Side-chain swaps in a minibinder against a RelE/ParE family toxin

The surface covered by the binder ran along the target's N-terminal strand, over the start of the following helix and onto a largely hydrophobic patch between the sheet and the C-terminal helix. The target was a RelE/ParE family toxin from a type II toxin-antitoxin system of Moraxellaceae.

Target sequence: MLHFAETSLFTKQIIDLMDDDEYRLLQTNLMKNPHQGDIVRGTGGVRKTRWSIDGKGKSGGSRIIYFFVDGAGIFFMLLAYPKSKQTTLSADEKKEMLKLTTAIKEIYRAK

Starting binder, 80 residues: QVPGDDPDEIRLIRVTPEEGPRVVGAVFLKAAGTPNERFSMDVKALIYLAKAFRKAPFMSAEEIQAEIRRIVEEVIREAQ

Here is the predicted structure of the unmutated complex.
Amino acid sequence: MLHFAETSLFTKQIIDLMDDDEYRLLQTNLMKNPHQGDIVRGTGGVRKTRWSIDGKGKSGGSRIIYFFVDGAGIFFMLLAYPKSKQTTLSADEKKEMLKLTTAIKEIYRAK
Amino acid sequence: QVPGDDPDEIRLIRVTPEEGPRVVGAVFLKAAGTPNERFSMDVKALIYLAKAFRKAPFMSAEEIQAEIRRIVEEVIREAQ
């Protein structure tokens, strides 16, 4: 049993990128390989992974920004954007992500 | 084109092998002027959610929604 906690921005972004069936496949894919994404420097462990489905036109390829907590079995789904956007995460976004990962690590450090 | 007035919400989705993804809780946060302020509020709410789930990842959907409501009330109270 695993959980996904979505930011309000991610929820809006993911609806623009894919339908519910495709998002379900993404969730299944992440659950099977939670550490697949590359770590984003300066965030304390937030990851970025590429997502695409062959032959599907709607998603066209997406970037998924997330943080996974091994011990708790929860994904924090932070941001999503299309491949074509190719945007570097802003310093402000990384700062907030570092705040999140630092706090979560402290919460789950307790026995 | 102006984006719709969809409520801003944090969603918690539980996934089991038997049922697949189900939304087991949602939080509507109405305070946010800019995207940066919204993201900062979302981060704060996710930290509170992580605190609630540290000891009880197997809570029922009713228990999860009750904890989410409590967290939202606390976040709003701290923000004024």
């Amino acid at each position: 049993m695993l959980h996904f906690a979505e930011t309000s921005l991610f929820t809006k972004q993911i609806i623009d990128l894919m339908d519910d069936d495709e998002y379900r496949l993404l969730q299944t894919n992440l659950m099977k390989n939670p550490h697949q994404g590359d770590i984003v420097r300066g965030t304390g462990g937030v990851r970025k992974t590429r997502w695409s489905i062959d032959g599907k036109g709607k998603s066209g390829g997406s970037r998924i920004i997330y943080f996974f907590v091994d011990g708790a079995g929860i994904f924090f789904m932070l941001l999503a954007y299309p491949k074509s956007k190719q945007t570097t995460l802003s310093a402000d976004e990384k700062k907030e992500m570092l705040k999140l990962t630092t706090a979560i690590k402290e919460i789950y450090r307790a026995k | 084109q102006v984006p719709g007035d969809d409520p801003d919400e944090i969603r918690l989705i539980r996934v089991t092998p038997e049922e697949g993804p189900r939304v087991v809780g949602a939080v509507f946060l109405k305070a946010a002027g800019t995207p940066n302020e919204r993201f900062s509020m979302d981060v704060k709410a996710l930290i509170y959610l992580a605190k609630a789930f540290r000891k009880a990842p197997f809570m029922s959907a009713e228990e999860i929604q009750a904890e989410i409501r409590r967290i939202v009330e606390e976040v709003i109270r701290e923000a004024q």

The binder's first strand paired with the backbone of target Leu2, Phe4 and Glu6. Its first helix laid Phe39, Val43, Leu46 and Ile47 against the patch around target Phe76, Leu79 and Leu100. Each trial made swaps in the best binder so far, called the reference. All structures and binding effects were computed, not measured, and may be mistaken.

Carrying Arg11 to Met and Phe39 to His, the binder in trial 1 was predicted to attach far less firmly. Phe39 had rested against target Leu9, Leu79, Glu96 and Met97, whereas the more polar histidine reached only Glu96. Met11 lacked the backbone hydrogen bond to target Glu6, and binder Asp8 lost its salt bridge to target Lys12. Both strand and helix lost contacts, so neither swap could be blamed alone.

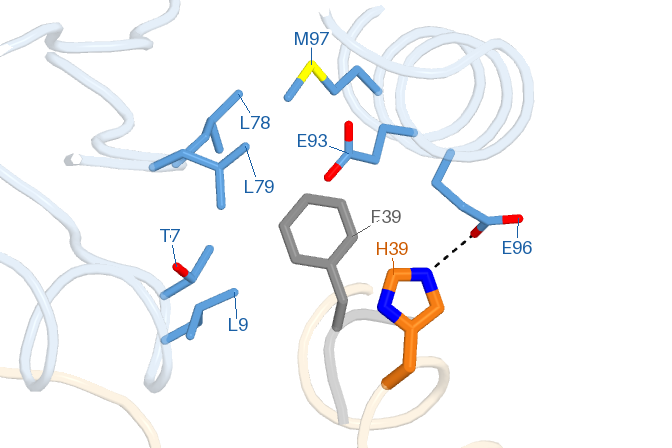
Phe39 to His, with the old side chain in gray, the new one in orange and target residues including Leu9, Leu79, Glu96 and Met97 in blue. These views use one predicted model apiece and draw its polar contacts as dashes; the text follows the consensus of the predictions, so the two can differ.

Trial 2 concerned Asp42 to Leu, which lowered the predicted affinity relative to the reference. The aspartate had hydrogen-bonded to both the backbone and the side chain of target Ser8, at the start of a helix. Leucine touched target Thr7 and Leu9 but could make neither bond, and new hydrogen bonds elsewhere apparently did not compensate.

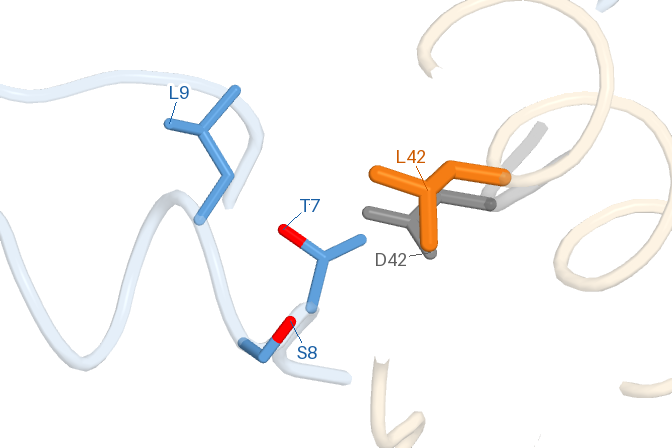
Asp42 to Leu beside target Thr7, Ser8 and Leu9.

With Val43 to Tyr and Phe53 to Trp in trial 3, modelled engagement with the target faded sharply. Val43 had sat against target Glu96 and Leu100, while Phe53 only grazed target His3 and Tyr108. The variant could not be placed reliably, so crowding by the larger rings was only a possible explanation.

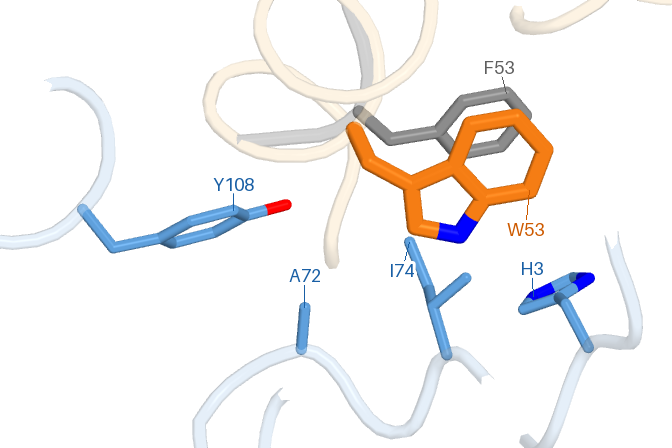
Phe53 to Trp near target His3, Ile74 and Tyr108.

Bearing Arg54 to Ala, the binder in trial 4 was expected to attach about as firmly as the reference, which was retained. Arginine had lain against target Ile107 and Tyr108, and alanine kept only the latter contact. The long, charged side chain therefore seemed to add little at this edge of the interface.

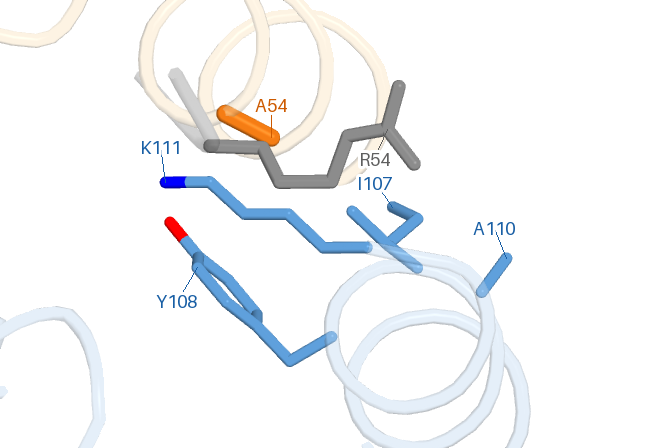
Arg54 to Ala beside target Ile107 and Tyr108.

In trial 5 the swap was Ile47 to Phe, and the computed affinity fell. Isoleucine had contacted target Leu100 and Ala103. The ring met Ala103 and Ile107 instead, and binder Val43 lost contact with target Glu96, suggesting that the added bulk disturbed the fit between the two helices.

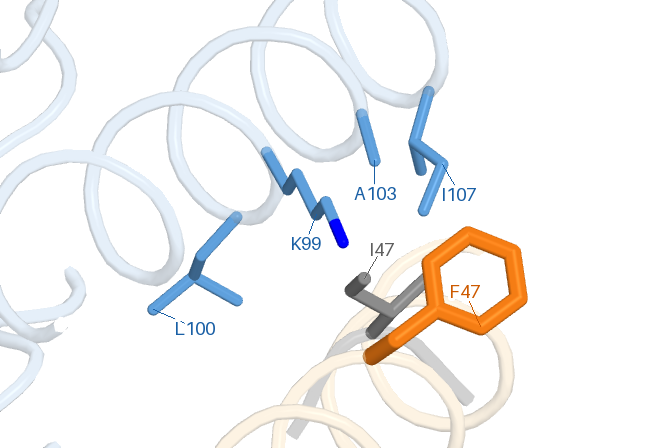
Ile47 to Phe facing target Leu100, Ala103 and Ile107.

The Leu12 to Val variant of trial 6 was predicted to engage the target more strongly and became the reference. Both side chains lay against target His3 and Ala5, and the minor shifts elsewhere did not clearly explain the gain. Valine branches at its beta carbon, a shape that favors strands, so it may have steadied the pairing with the target.

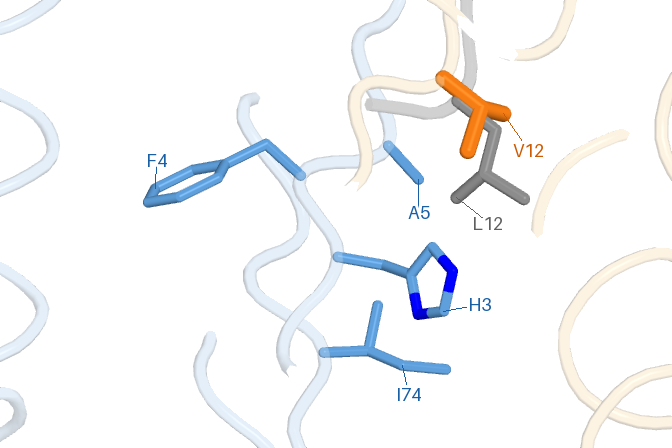
Leu12 to Val beside target His3, Phe4 and Ala5.

Carrying Asp42 to Ala and Ile47 to Leu, the binder in trial 7 was predicted to hold far less firmly than the new reference. Ala42 gave up both hydrogen bonds to target Ser8, and Leu47 touched target Ala103 but no longer Leu100. Losing a polar anchor and a hydrophobic contact together could account for the drop, although their shares were not separated.

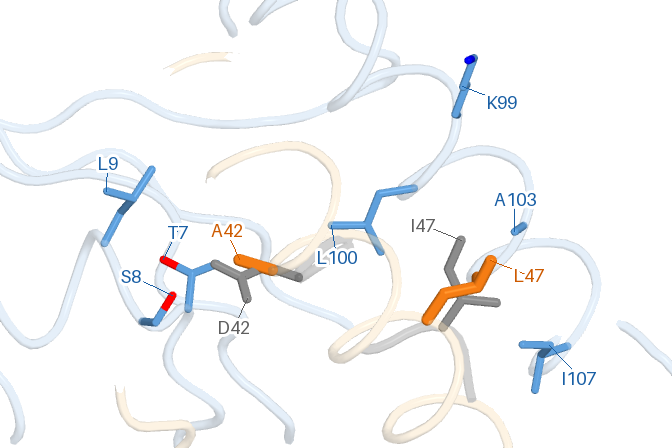
Asp42 to Ala and Ile47 to Leu with target Thr7, Ser8, Leu100 and Ala103.

Trial 8 combined Ser40 to Gly with Asp42 to Leu, and the modelled affinity was lowered. Glycine removed the serine's hydrogen bond to target Glu96, while leucine again forfeited the bonds to target Ser8. Since Asp42 to Leu had been unfavorable alone, the result said little about position 40.

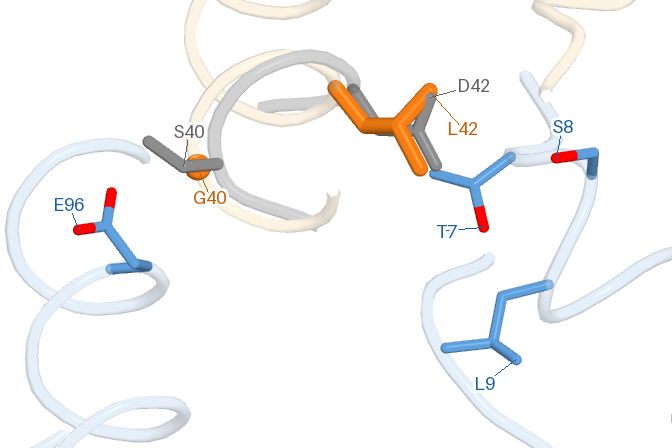
Ser40 to Gly and Asp42 to Leu with target Thr7, Ser8 and Glu96.

With Pro7 to Glu and Asp8 to Val in trial 9, predicted engagement intensified, and both swaps were carried forward. The new residues, early in the first strand, only brushed target Ser8, and the salt bridge from Asp8 to target Lys12 was gone. However, binder Asp5 took over that bridge, while binder Val2 and Pro3 settled against target Ile15 and Thr11, respectively. The benefit may thus have been indirect, arising from a repositioned N-terminal loop.

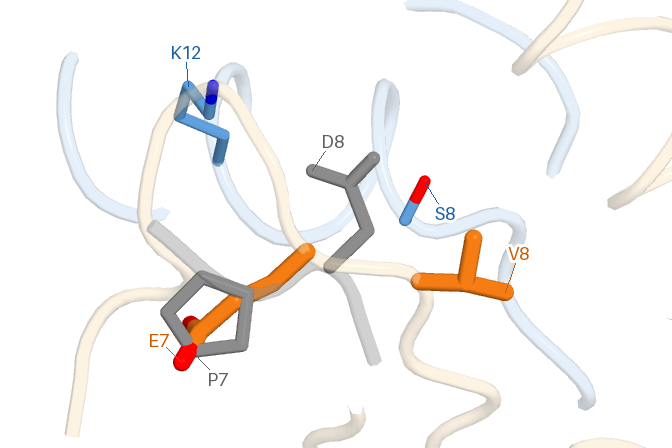
Pro7 to Glu and Asp8 to Val near target Ser8 and Lys12.

Given Val12 to Asn and Arg54 to Tyr, the binder in trial 10 was expected to attach far less firmly. In the reference, Val12 covered target His3 and Ala5, and Arg54 hydrogen-bonded to the backbone of target Ile107 and Ala110. The variant yielded no dependable model of the complex. Asparagine is polar and a poor strand former, which made it a plausible cause, but this trial did not isolate it.

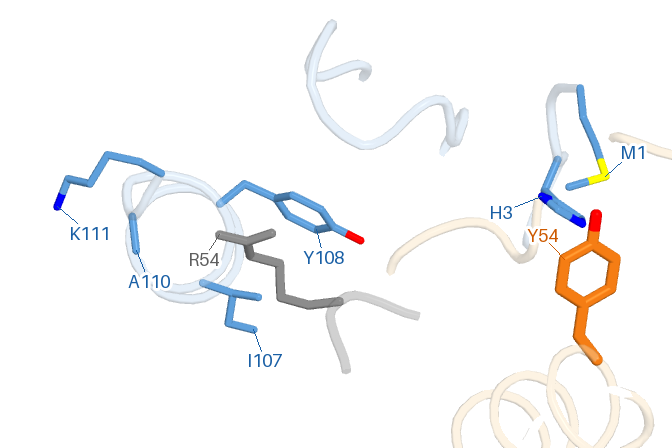
Arg54 to Tyr, laid onto the earlier design's pose, near target Ile107, Tyr108 and Ala110.

Trial 11 paired Val8 to Thr with Val12 to Leu, and the computed affinity dropped steeply. Thr8 gained a hydrogen bond to target Ser8, but the binder's N-terminal loop lost its contacts with target Thr11 and Ile15. Leu12 kept target His3 and lost Ala5. The direction agreed with the earlier preference for valine at position 12, though Thr8 may have contributed.

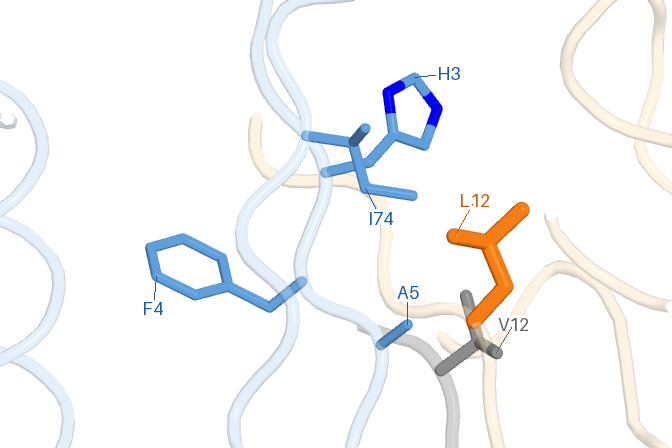
Val12 to Leu beside target His3, Phe4 and Ala5.

With Glu9 to Gly and Val15 to Tyr in trial 12, modelled engagement intensified greatly, and this variant became the reference. Both strand positions kept their backbone hydrogen bonds, to target Ser8 and Leu2 respectively. Tyr15 lay against target Met31 but lacked valine's contact with target Phe4. Elsewhere, binder Glu7 gained a hydrogen bond from its backbone to target Ser8, and binder Ile10 and Phe28 met target Glu6 and Ser8. Glycine's flexibility may have let the strand settle, or the ring may have buried more surface, but the contacts did not fully explain so large a gain.

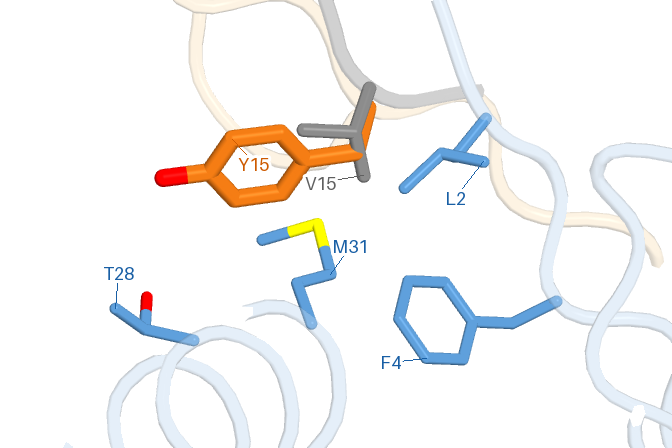
Val15 to Tyr among target Leu2, Phe4, Thr28 and Met31.

Carrying Phe28 to Asp, the binder in trial 13 was predicted to attach with about equal firmness, and the swap was not kept. The ring, on the second strand, had leaned on target Ser8 and Thr11. Aspartate hydrogen-bonded to Ser8 instead, apparently an even exchange on this polar surface.

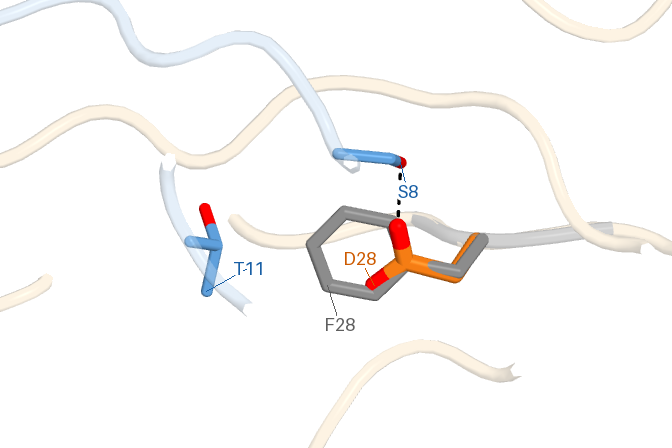
Phe28 to Asp beside target Ser8 and Thr11.

Trial 14 introduced Arg11 to Lys and Ile47 to Val, which left the predicted affinity about level and the reference in place. Lys11 kept the backbone hydrogen bond to target Glu6 without arginine's salt bridge, suggesting that the bridge was dispensable. Val47 still touched both target Leu100 and Ala103, as phenylalanine and leucine had not.

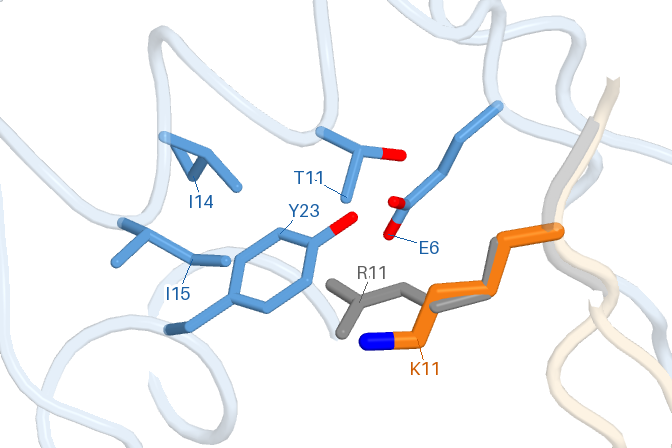
Arg11 to Lys near target Glu6 and Thr11.

With Tyr15 to Phe and Gly20 to Asp in trial 15, computed engagement remained steady, and neither swap was adopted. Phe15 kept the contacts with target Leu2 and Met31 and also reached target Phe4, Arg24 and Gln27, so the tyrosine hydroxyl appeared unnecessary. Gly20, on the second strand, had only skimmed target Arg24, and aspartate made no lasting contact despite its complementary charge.

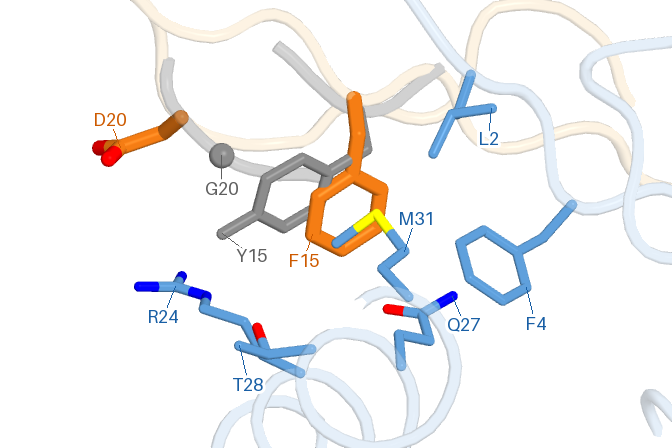
Tyr15 to Phe and Gly20 to Asp with target Phe4, Arg24, Gln27 and Met31.

Bearing Arg54 to Tyr alone, the binder in trial 16 was expected to hold about as firmly as the reference, which stayed in place. Tyrosine covered target Ile107, Tyr108 and Lys111, just as arginine had. This pointed to Asn12 as the likelier cause of the loss in trial 10, although the reference had changed in between.

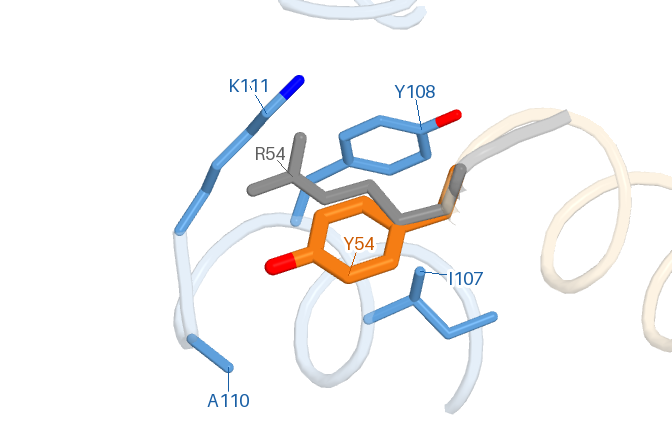
Arg54 to Tyr beside target Ile107, Tyr108 and Lys111.

In trial 17 the swaps were Asp42 to Asn and Arg54 to Ala; the modelled affinity was neither clearly raised nor lowered, and the reference stood. Asparagine preserved both hydrogen bonds to target Ser8, implying that position 42 needed those bonds more than a negative charge. Ala54 remained against target Tyr108, and its backbone hydrogen-bonded to target Lys111.

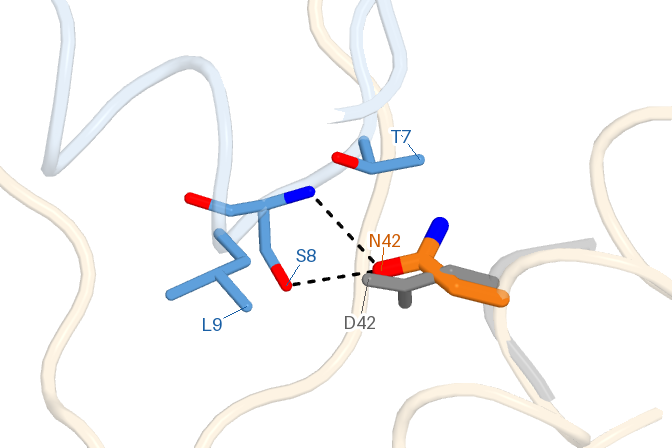
Asp42 to Asn beside target Thr7, Ser8 and Leu9.

With Val12 to Ile and Arg54 to Met in trial 18, predicted engagement held steady, and the reference was kept. Ile12 retained the contacts with target His3 and Ala5, and Met54 those with target Ile107, Tyr108 and Lys111. Isoleucine has leucine's size but valine's beta branching, which suggested that shape mattered more than volume at position 12.

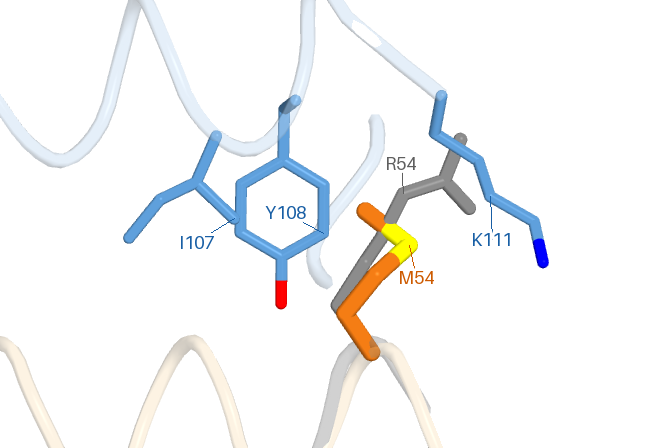
Arg54 to Met beside target Ile107, Tyr108 and Lys111.

The best design overall was that of trial 12, which was predicted to bind far better than the start and had a confidently modelled interface. It carried Pro7 to Glu, Asp8 to Val, Glu9 to Gly, Leu12 to Val and Val15 to Tyr.

Final sequence: QVPGDDEVGIRVIRYTPEEGPRVVGAVFLKAAGTPNERFSMDVKALIYLAKAFRKAPFMSAEEIQAEIRRIVEEVIREAQ

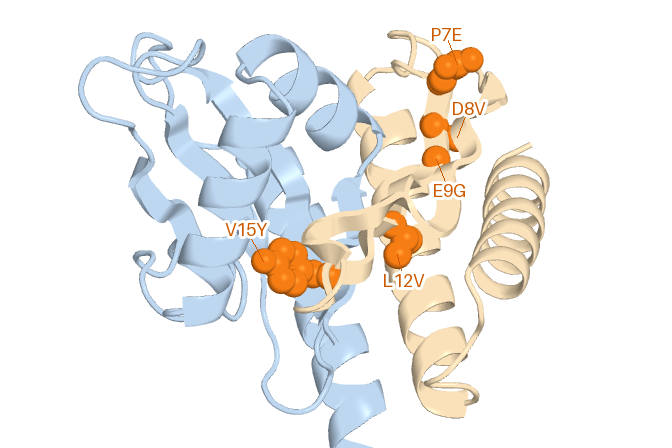
The final complex, with the target in pale blue, the binder in pale orange and side chains that differ from the start as orange spheres.

Against this target, the predictions favored a binder strand paired through positions 9, 11, 13 and 15 with the backbone of target Ser8, Glu6, Phe4 and Leu2. Binder position 12 suited valine or isoleucine, and position 11 accepted arginine or lysine. Gly9 together with an aromatic residue at 15 was favored, as was Glu7 with Val8, though each pair was introduced only as a unit.

On the binder helix, the predictions favored aspartate or asparagine at 42 to bond with target Ser8, and isoleucine or valine at 47 against target Leu100 and Ala103. Position 54 was permissive, as was position 28 on the second strand for the one swap tried. The modelled results argued against leucine at 12 or 42 and phenylalanine at 47. On the weaker evidence of paired swaps, they also argued against a polar residue at 12, histidine in place of Phe39, and added bulk at 43 and 53 together.